Nanobody substitutions against a DUF3168 domain-containing protein

The target was a DUF3168 domain-containing protein from Hyphomicrobiales. Its site combined a helix and the following loop, several strands bearing hydrophobic side chains, and a second loop. All structures and binding outcomes here were computed, not measured.

Target sequence: MITAAIARLKAETTLTDVLAAEDLEALSSGVMPRNRTAYVLPFRENAEPSPYSTGTFRQSVEVYFLVAFFIRRYDDPRGDGRVTEFEATRDEIEGALAGWQWDEQEELVALVATQASASLGKGTSVFVSTWKTTRTVESK

Starting nanobody: EVQLVESGGGQVETGGSLRLSCQASGSTDNIFLYAWFRQRPGKEREFVATIFTTGSVTTYGSSVKGRFTISRDNAKSTVYLQMNSLKPEDTAVYYCYAFSLFGNSWGQGTQVTVSS

A model of the two together, with the target as the first chain:
């Protein structure tokens, strides 16, 4: 799932880079990610109750993942550049992921929420959008 | 939701050290990052340091880089700010901050006073 989301975002957006959780962990201390860099992170999985079955076990699992993206605040002459860059970046990510059928057997990828951080060093803010789909656990 | 309680503030001489602590409670498994901010007298609140809960990625404001260290103890849901080589300019109210699925959470702040 995470690898597929990274590939999808790379193919469908103009983001500076799209990286995994280990790439965030590999950053040196004191380094802020570049403007319009996104990280795809696992978040939570919740198993749904299995229906009763006599010979086959099949269970749906709700899968939540995060897209964390960084926007540097600019001193825009008209004051609109910061909002416009956030909105454009958000819209690109949503355009790539919302309603995406990453697996024929699973729910479409759906937006759950987007949250904005306070401004972090060098005028950079982190935005985190939370996405949901499913995966299936079944007996062999 | 997340609640944050700071401690460890106080008065210290120039060149001294202090360690601030922040205890998080509530929905702490939904926190993406912690940070410290400060508000110096007559100034706007400013960024000091942040640490991501995914790994130990840290970054610092330019005025504190090399002197301050942010860290966390995941098992205790506690974030620390080790402040070394303190200067009078570091006098401020220091706020713990968490950014989570539920948005932004702020502590009440703890006063740090650095005397000449």

Numbering runs sequentially along each chain, not by an antibody scheme. Every substitution was in the nanobody and was made on the current lead, initially the starting design.

Modelling placed G55Y level with the current lead. In CDR2, Gly55 had only grazed the target's Glu25. Tyrosine lay against Ala21, Leu24 and Glu25 on the helix, but the binder's Thr54 lost Glu25, possibly cancelling the gain.

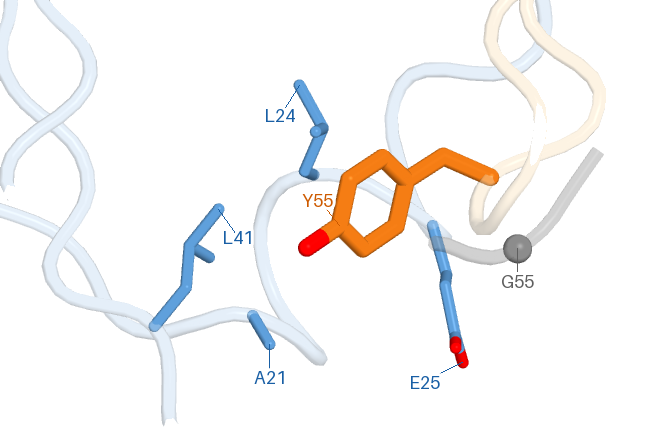
G55Y beside target Ala21, Leu24, Glu25 and Leu41, with the old side chain gray, the new one orange and target residues blue. Only one of the repeated predictions is pictured each time, with dashes for its possible hydrogen bonds; some don't hold up in repeat predictions, and the text doesn't count them.

Against the current lead, F99V likely lost on binding by a wide margin. Phe99 in CDR3 had rested on the target's Gln115, Ala116, Ser117, Val126 and Val128. Valine gave no reliable bound model, perhaps because it was too short to fill that space.

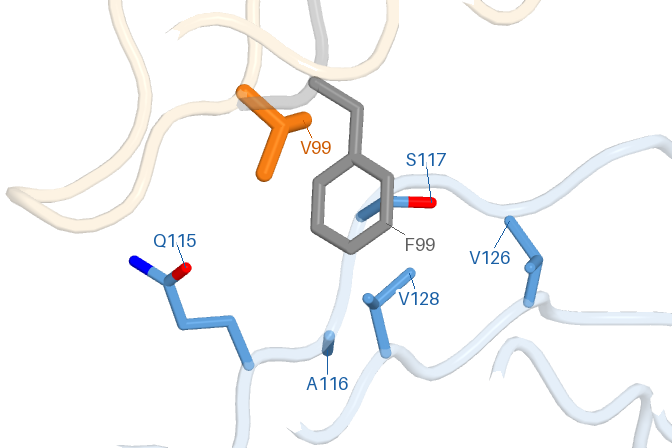
F99V with target Gln115 to Ser117, Val126 and Val128.

Honestly, the F32I mutant looked like a step backward in the prediction. Phe32 in CDR1 had touched the target's Leu41 and Val128, whereas isoleucine kept only Val128. The binder's Thr54 and Val57 also lost contacts, suggesting that the broad ring helped seat CDR2.

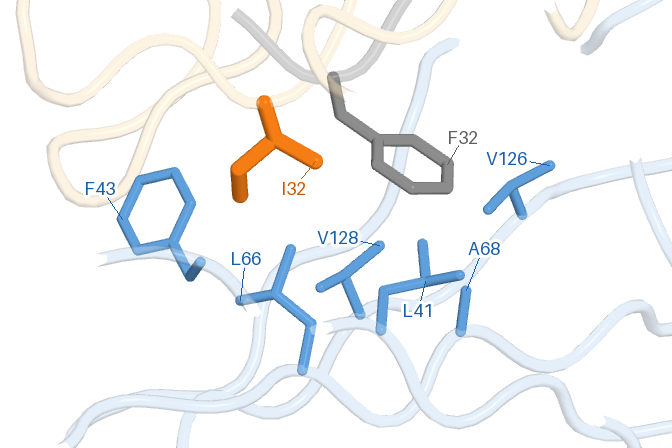
F32I with target Leu41, Phe43, Val128 and their neighbors.

As a result of F99Q, predicted affinity fell sharply. No dependable pose emerged to compare with the phenylalanine's packing. A polar amide was probably a poor partner for the target's Val126 and Val128.

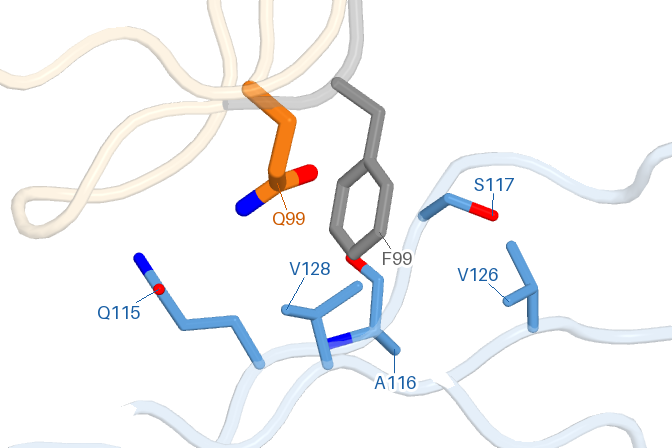
F99Q with target Gln115 to Ser117, Val126 and Val128.

The T54I variant showed improved predicted binding and became the current lead. Threonine at this CDR2 position had met only the target's Glu25, while isoleucine also reached Leu24. Trading a hydroxyl for more hydrocarbon plausibly suited that nonpolar part of the helix.

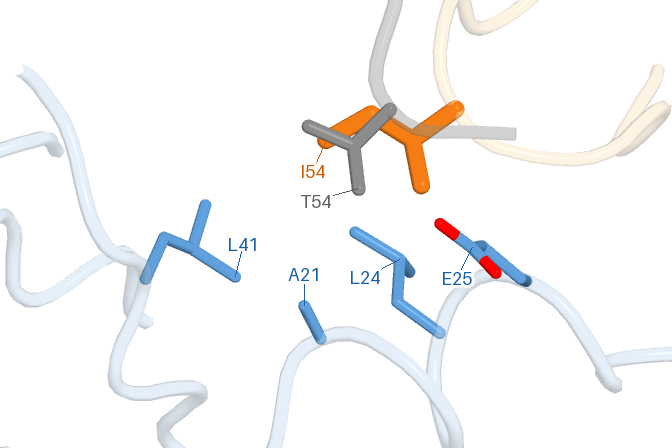
T54I with target Ala21, Leu24, Glu25 and Leu41.

In silico, F99I lowered affinity drastically and left the pose uncertain. Isoleucine is hydrophobic, so that property alone seemed insufficient to replace the ring against the target's Val126 and Val128. Like valine, it branches at the beta carbon, which may have fitted badly.

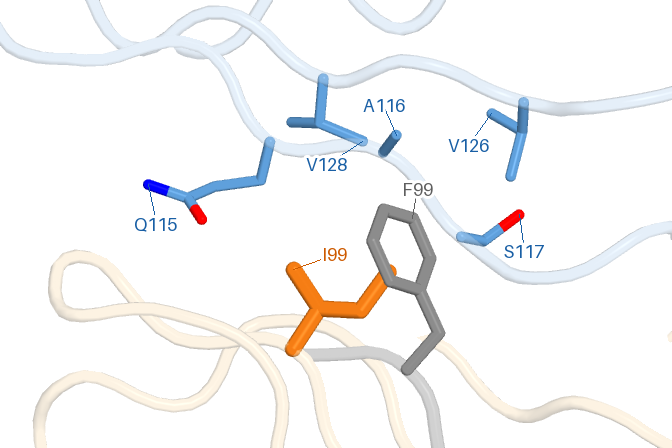
F99I with target Gln115 to Ser117, Val126 and Val128.

Modelling put L101P above the current lead, so it was carried forward alongside T54I. Leu101 in CDR3 had contacted the target's Phe43 and Leu66, with a backbone hydrogen bond to Gln115. Proline gave up that bond, kept both contacts and added Val128. The binder's Asn30 picked up Phe43, and its Phe32 exchanged Leu66 for Leu24 and Leu41. A compact ring that stiffened the loop may have let the interface settle more snugly.

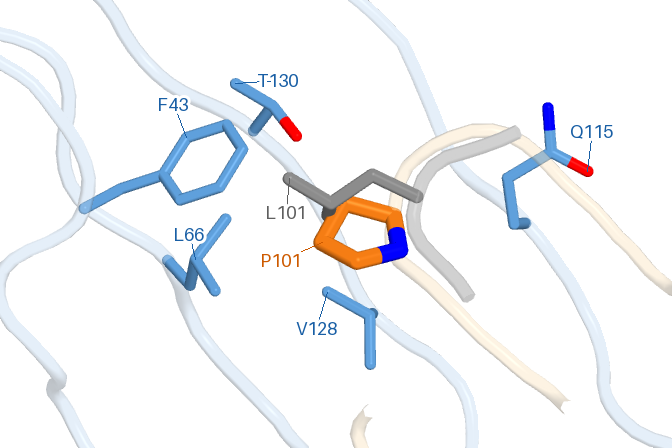
L101P with target Phe43, Leu66, Gln115, Val128 and Thr130.

Compared with the current lead, P101W likely lost on binding. Tryptophan kept the target's Phe43 and both touched and hydrogen-bonded to Thr130, but surrendered Leu66 and Val128. The binder's Phe102 also came off Phe43. The indole was probably too bulky to sit where proline had.

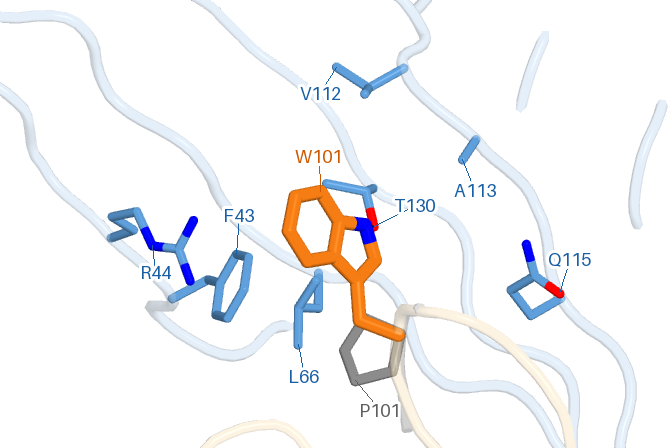
P101W with target Phe43, Leu66, Thr130 and nearby residues.

The S100T mutant looked like a wash computationally. Serine and threonine at this CDR3 position both merely brushed the target's Gln115, so the extra methyl apparently had little to rest on.

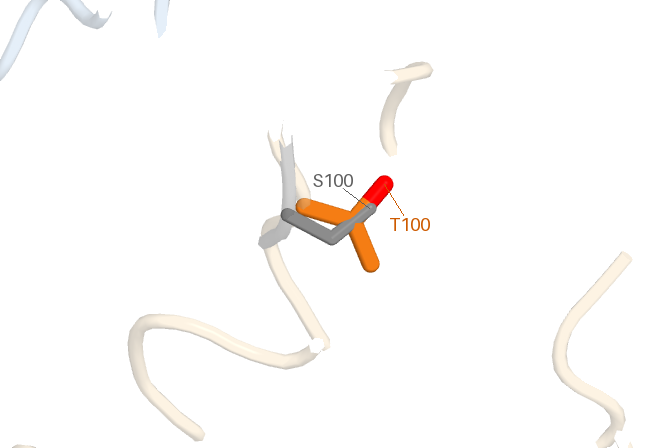
S100T, with no target residue close enough to be drawn.

With V57P, modelled affinity was neither gained nor lost. Both side chains lay against the target's Leu27, suggesting that either small nonpolar residue served this part of CDR2.

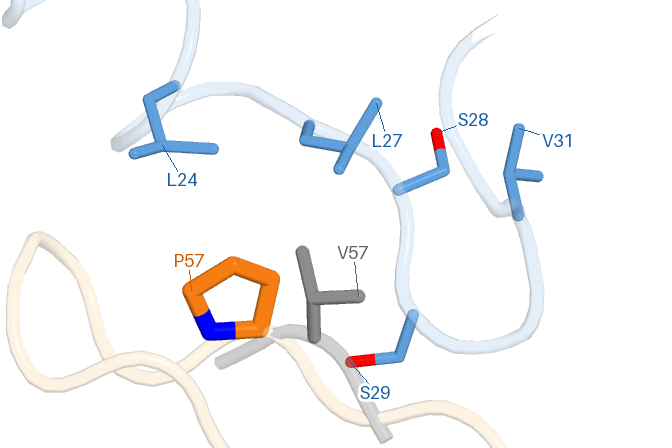
V57P with target Leu27 and nearby Leu24, Ser28, Ser29 and Val31.

The N30Y variant showed essentially unchanged predicted binding. Asn30 in CDR1 already leaned on the target's Phe43, and tyrosine did the same. Aromatic rings can pair well, but this one found no additional partner.

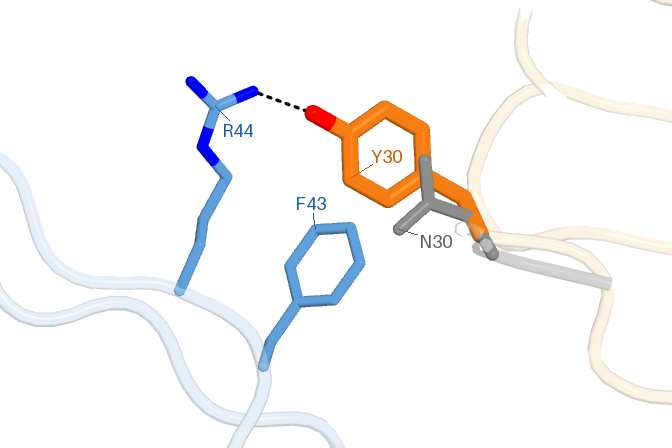
N30Y with target Phe43 and Arg44.

In silico, I54L left affinity about where it was. Isoleucine by then touched the target's Leu24, Glu25 and Leu41. Leucine swapped Leu41 for Ala21, while the binder's Phe32 gained Phe70. The helix seemed to accept either hydrophobic shape, and Ile54 stayed.

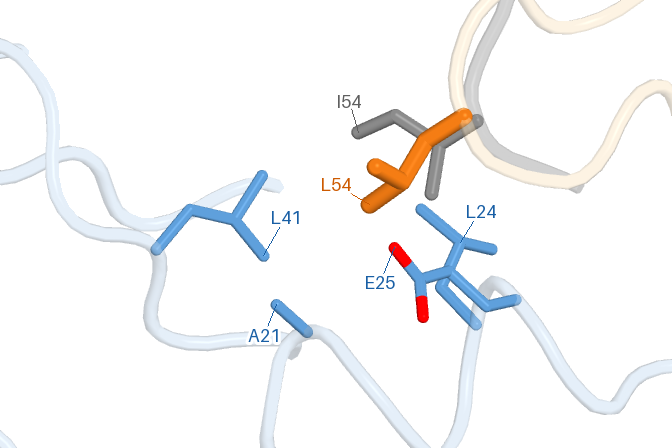
I54L with target Ala21, Leu24, Glu25 and Leu41.

The calculations placed N104S on a par with the current lead. Asn104 in CDR3 had hydrogen-bonded to the backbone of the target's Ala116, whereas serine only skimmed Ala116 through Ala118. That bond evidently added little, perhaps because water could substitute for it.

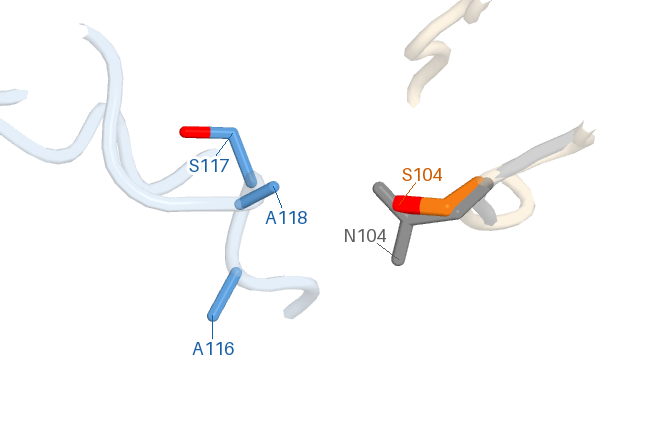
N104S with target Ala116, Ser117 and Ala118.

Against the current lead, N30Q likely tied on binding. The longer amide retained asparagine's contact with the target's Phe43. Taken with the tyrosine result, this suggested a position fairly indifferent to side-chain size.

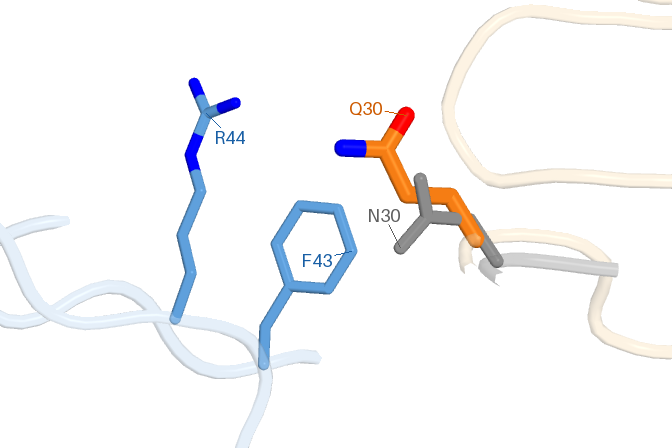
N30Q with target Phe43 and Arg44.

The F99Y mutant looked like a step backward in the model. Tyrosine preserved the phenylalanine's contacts and added hydrogen bonds to the target backbone at Gln115 and Val128. The binder's Phe102 gained Ala113 and its Asn104 gained Gln115, but Pro101 lost Phe43 and Leu66. Accommodating the hydroxyl may have shifted CDR3 at the expense of more valuable hydrophobic packing.

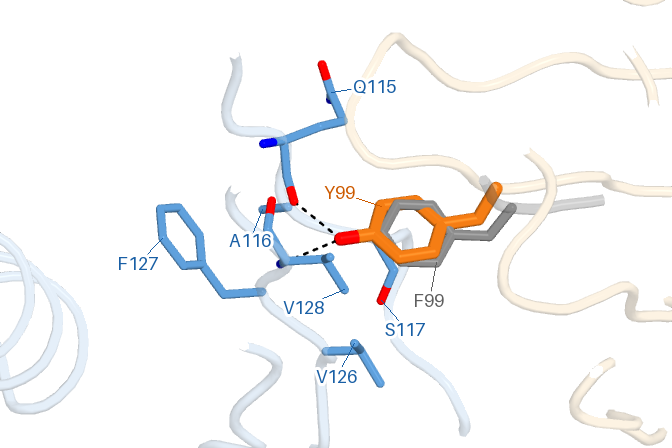
F99Y with target Gln115 to Ser117 and Val126 to Val128.

As a result of L33V, computed affinity was lost. Leu33 in CDR1 had sat just within reach of the target's Leu120 and Val126. Valine made firmer contact with Leu120, and the binder's Asn104 gained a hydrogen bond to the Ala118 backbone. However, the binder's Phe32 lost Leu24 and Val126, its Phe52 lost Leu24, and its Lys65 approached the target's similarly charged Lys122. Leucine may have mattered mainly by positioning the aromatic residues.

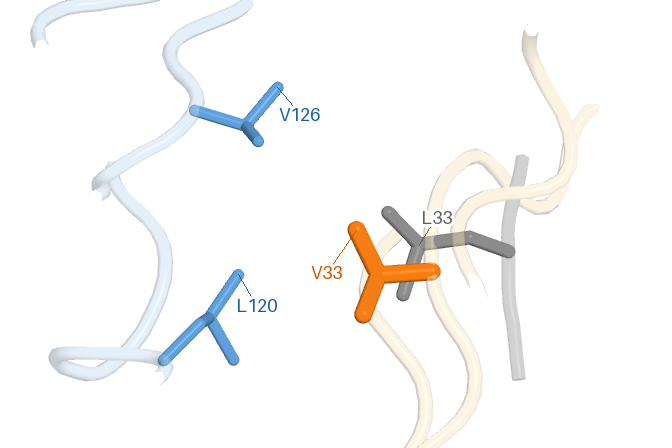
L33V with target Leu120 and Val126.

The T59S variant showed about the same predicted binding. Thr59 in CDR2 had touched the target's Gly30 and Met32, and serine kept only Met32, so the methyl seemed dispensable. The binder's Lys65 again neared the target's Lys122, hinting that this repulsion alone did not explain the L33V result.

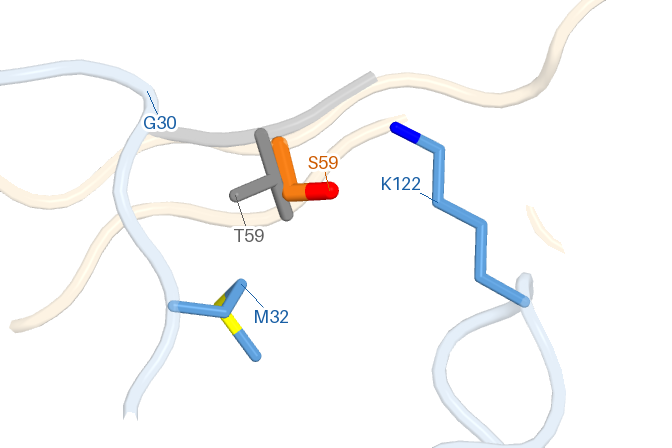
T59S with target Gly30, Met32 and Lys122.

In silico, F99L did not appreciably alter affinity. Leucine kept only the target's Ser117 and Val126 from the phenylalanine's contacts, and the binder's Pro101 lost Val128. The contacts did not explain the tie. Leucine is nonpolar and, like phenylalanine, unbranched at the beta carbon, which might account for it, although the valine and isoleucine variants were made on earlier leads.

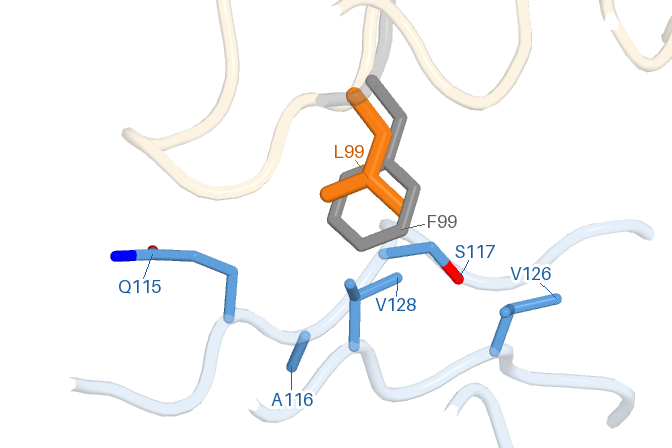
F99L with target Gln115 to Ser117, Val126 and Val128.

The best design overall carried T54I and L101P. It was predicted to bind far better than the starting nanobody, with a confidently modelled interface.

Final nanobody: EVQLVESGGGQVETGGSLRLSCQASGSTDNIFLYAWFRQRPGKEREFVATIFTIGSVTTYGSSVKGRFTISRDNAKSTVYLQMNSLKPEDTAVYYCYAFSPFGNSWGQGTQVTVSS

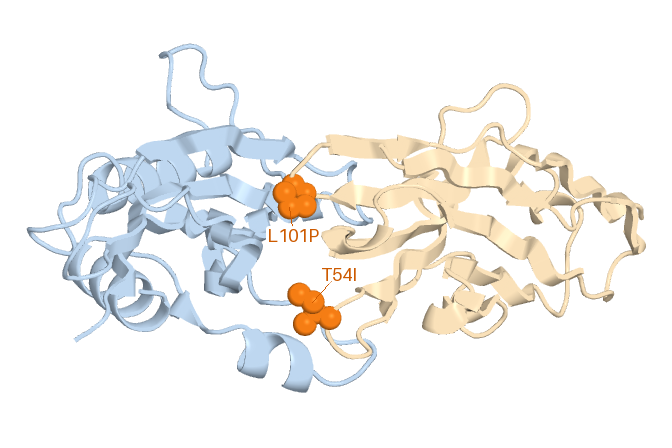
The final complex, with the target pale blue, the binder pale orange and the side chains that differ from the start as orange spheres.

For this target, the predictions favored well-fitted hydrophobic side chains over additional hydrogen bonds. Binder position 99, facing the target's Val126 and Val128, was the most sensitive tested and preferred phenylalanine or leucine. Position 101 did best with compact proline against Phe43, Leu66 and Val128, and position 54 with isoleucine or leucine against the helix at Leu24. Phe32, on the target's Leu24, Leu41, Ala68 and Val126, was worth keeping, as was the binder's Leu33 beside it.

Other contacts were present in both the starting and final models but went untested. The binder's Phe37, Tyr97 and Trp106 gathered around Ala118, Phe47 covered Leu120 and Gly121, Phe52 met Phe70, and Thr58 hydrogen-bonded to Ser29 and Gly30. Binder positions 30, 55, 57, 59, 100 and 104 tolerated the substitutions tried, without predicted benefit. The models argued against beta-branched or polar residues at 99, tyrosine included, against tryptophan at 101, and against smaller, beta-branched replacements at 32 and 33.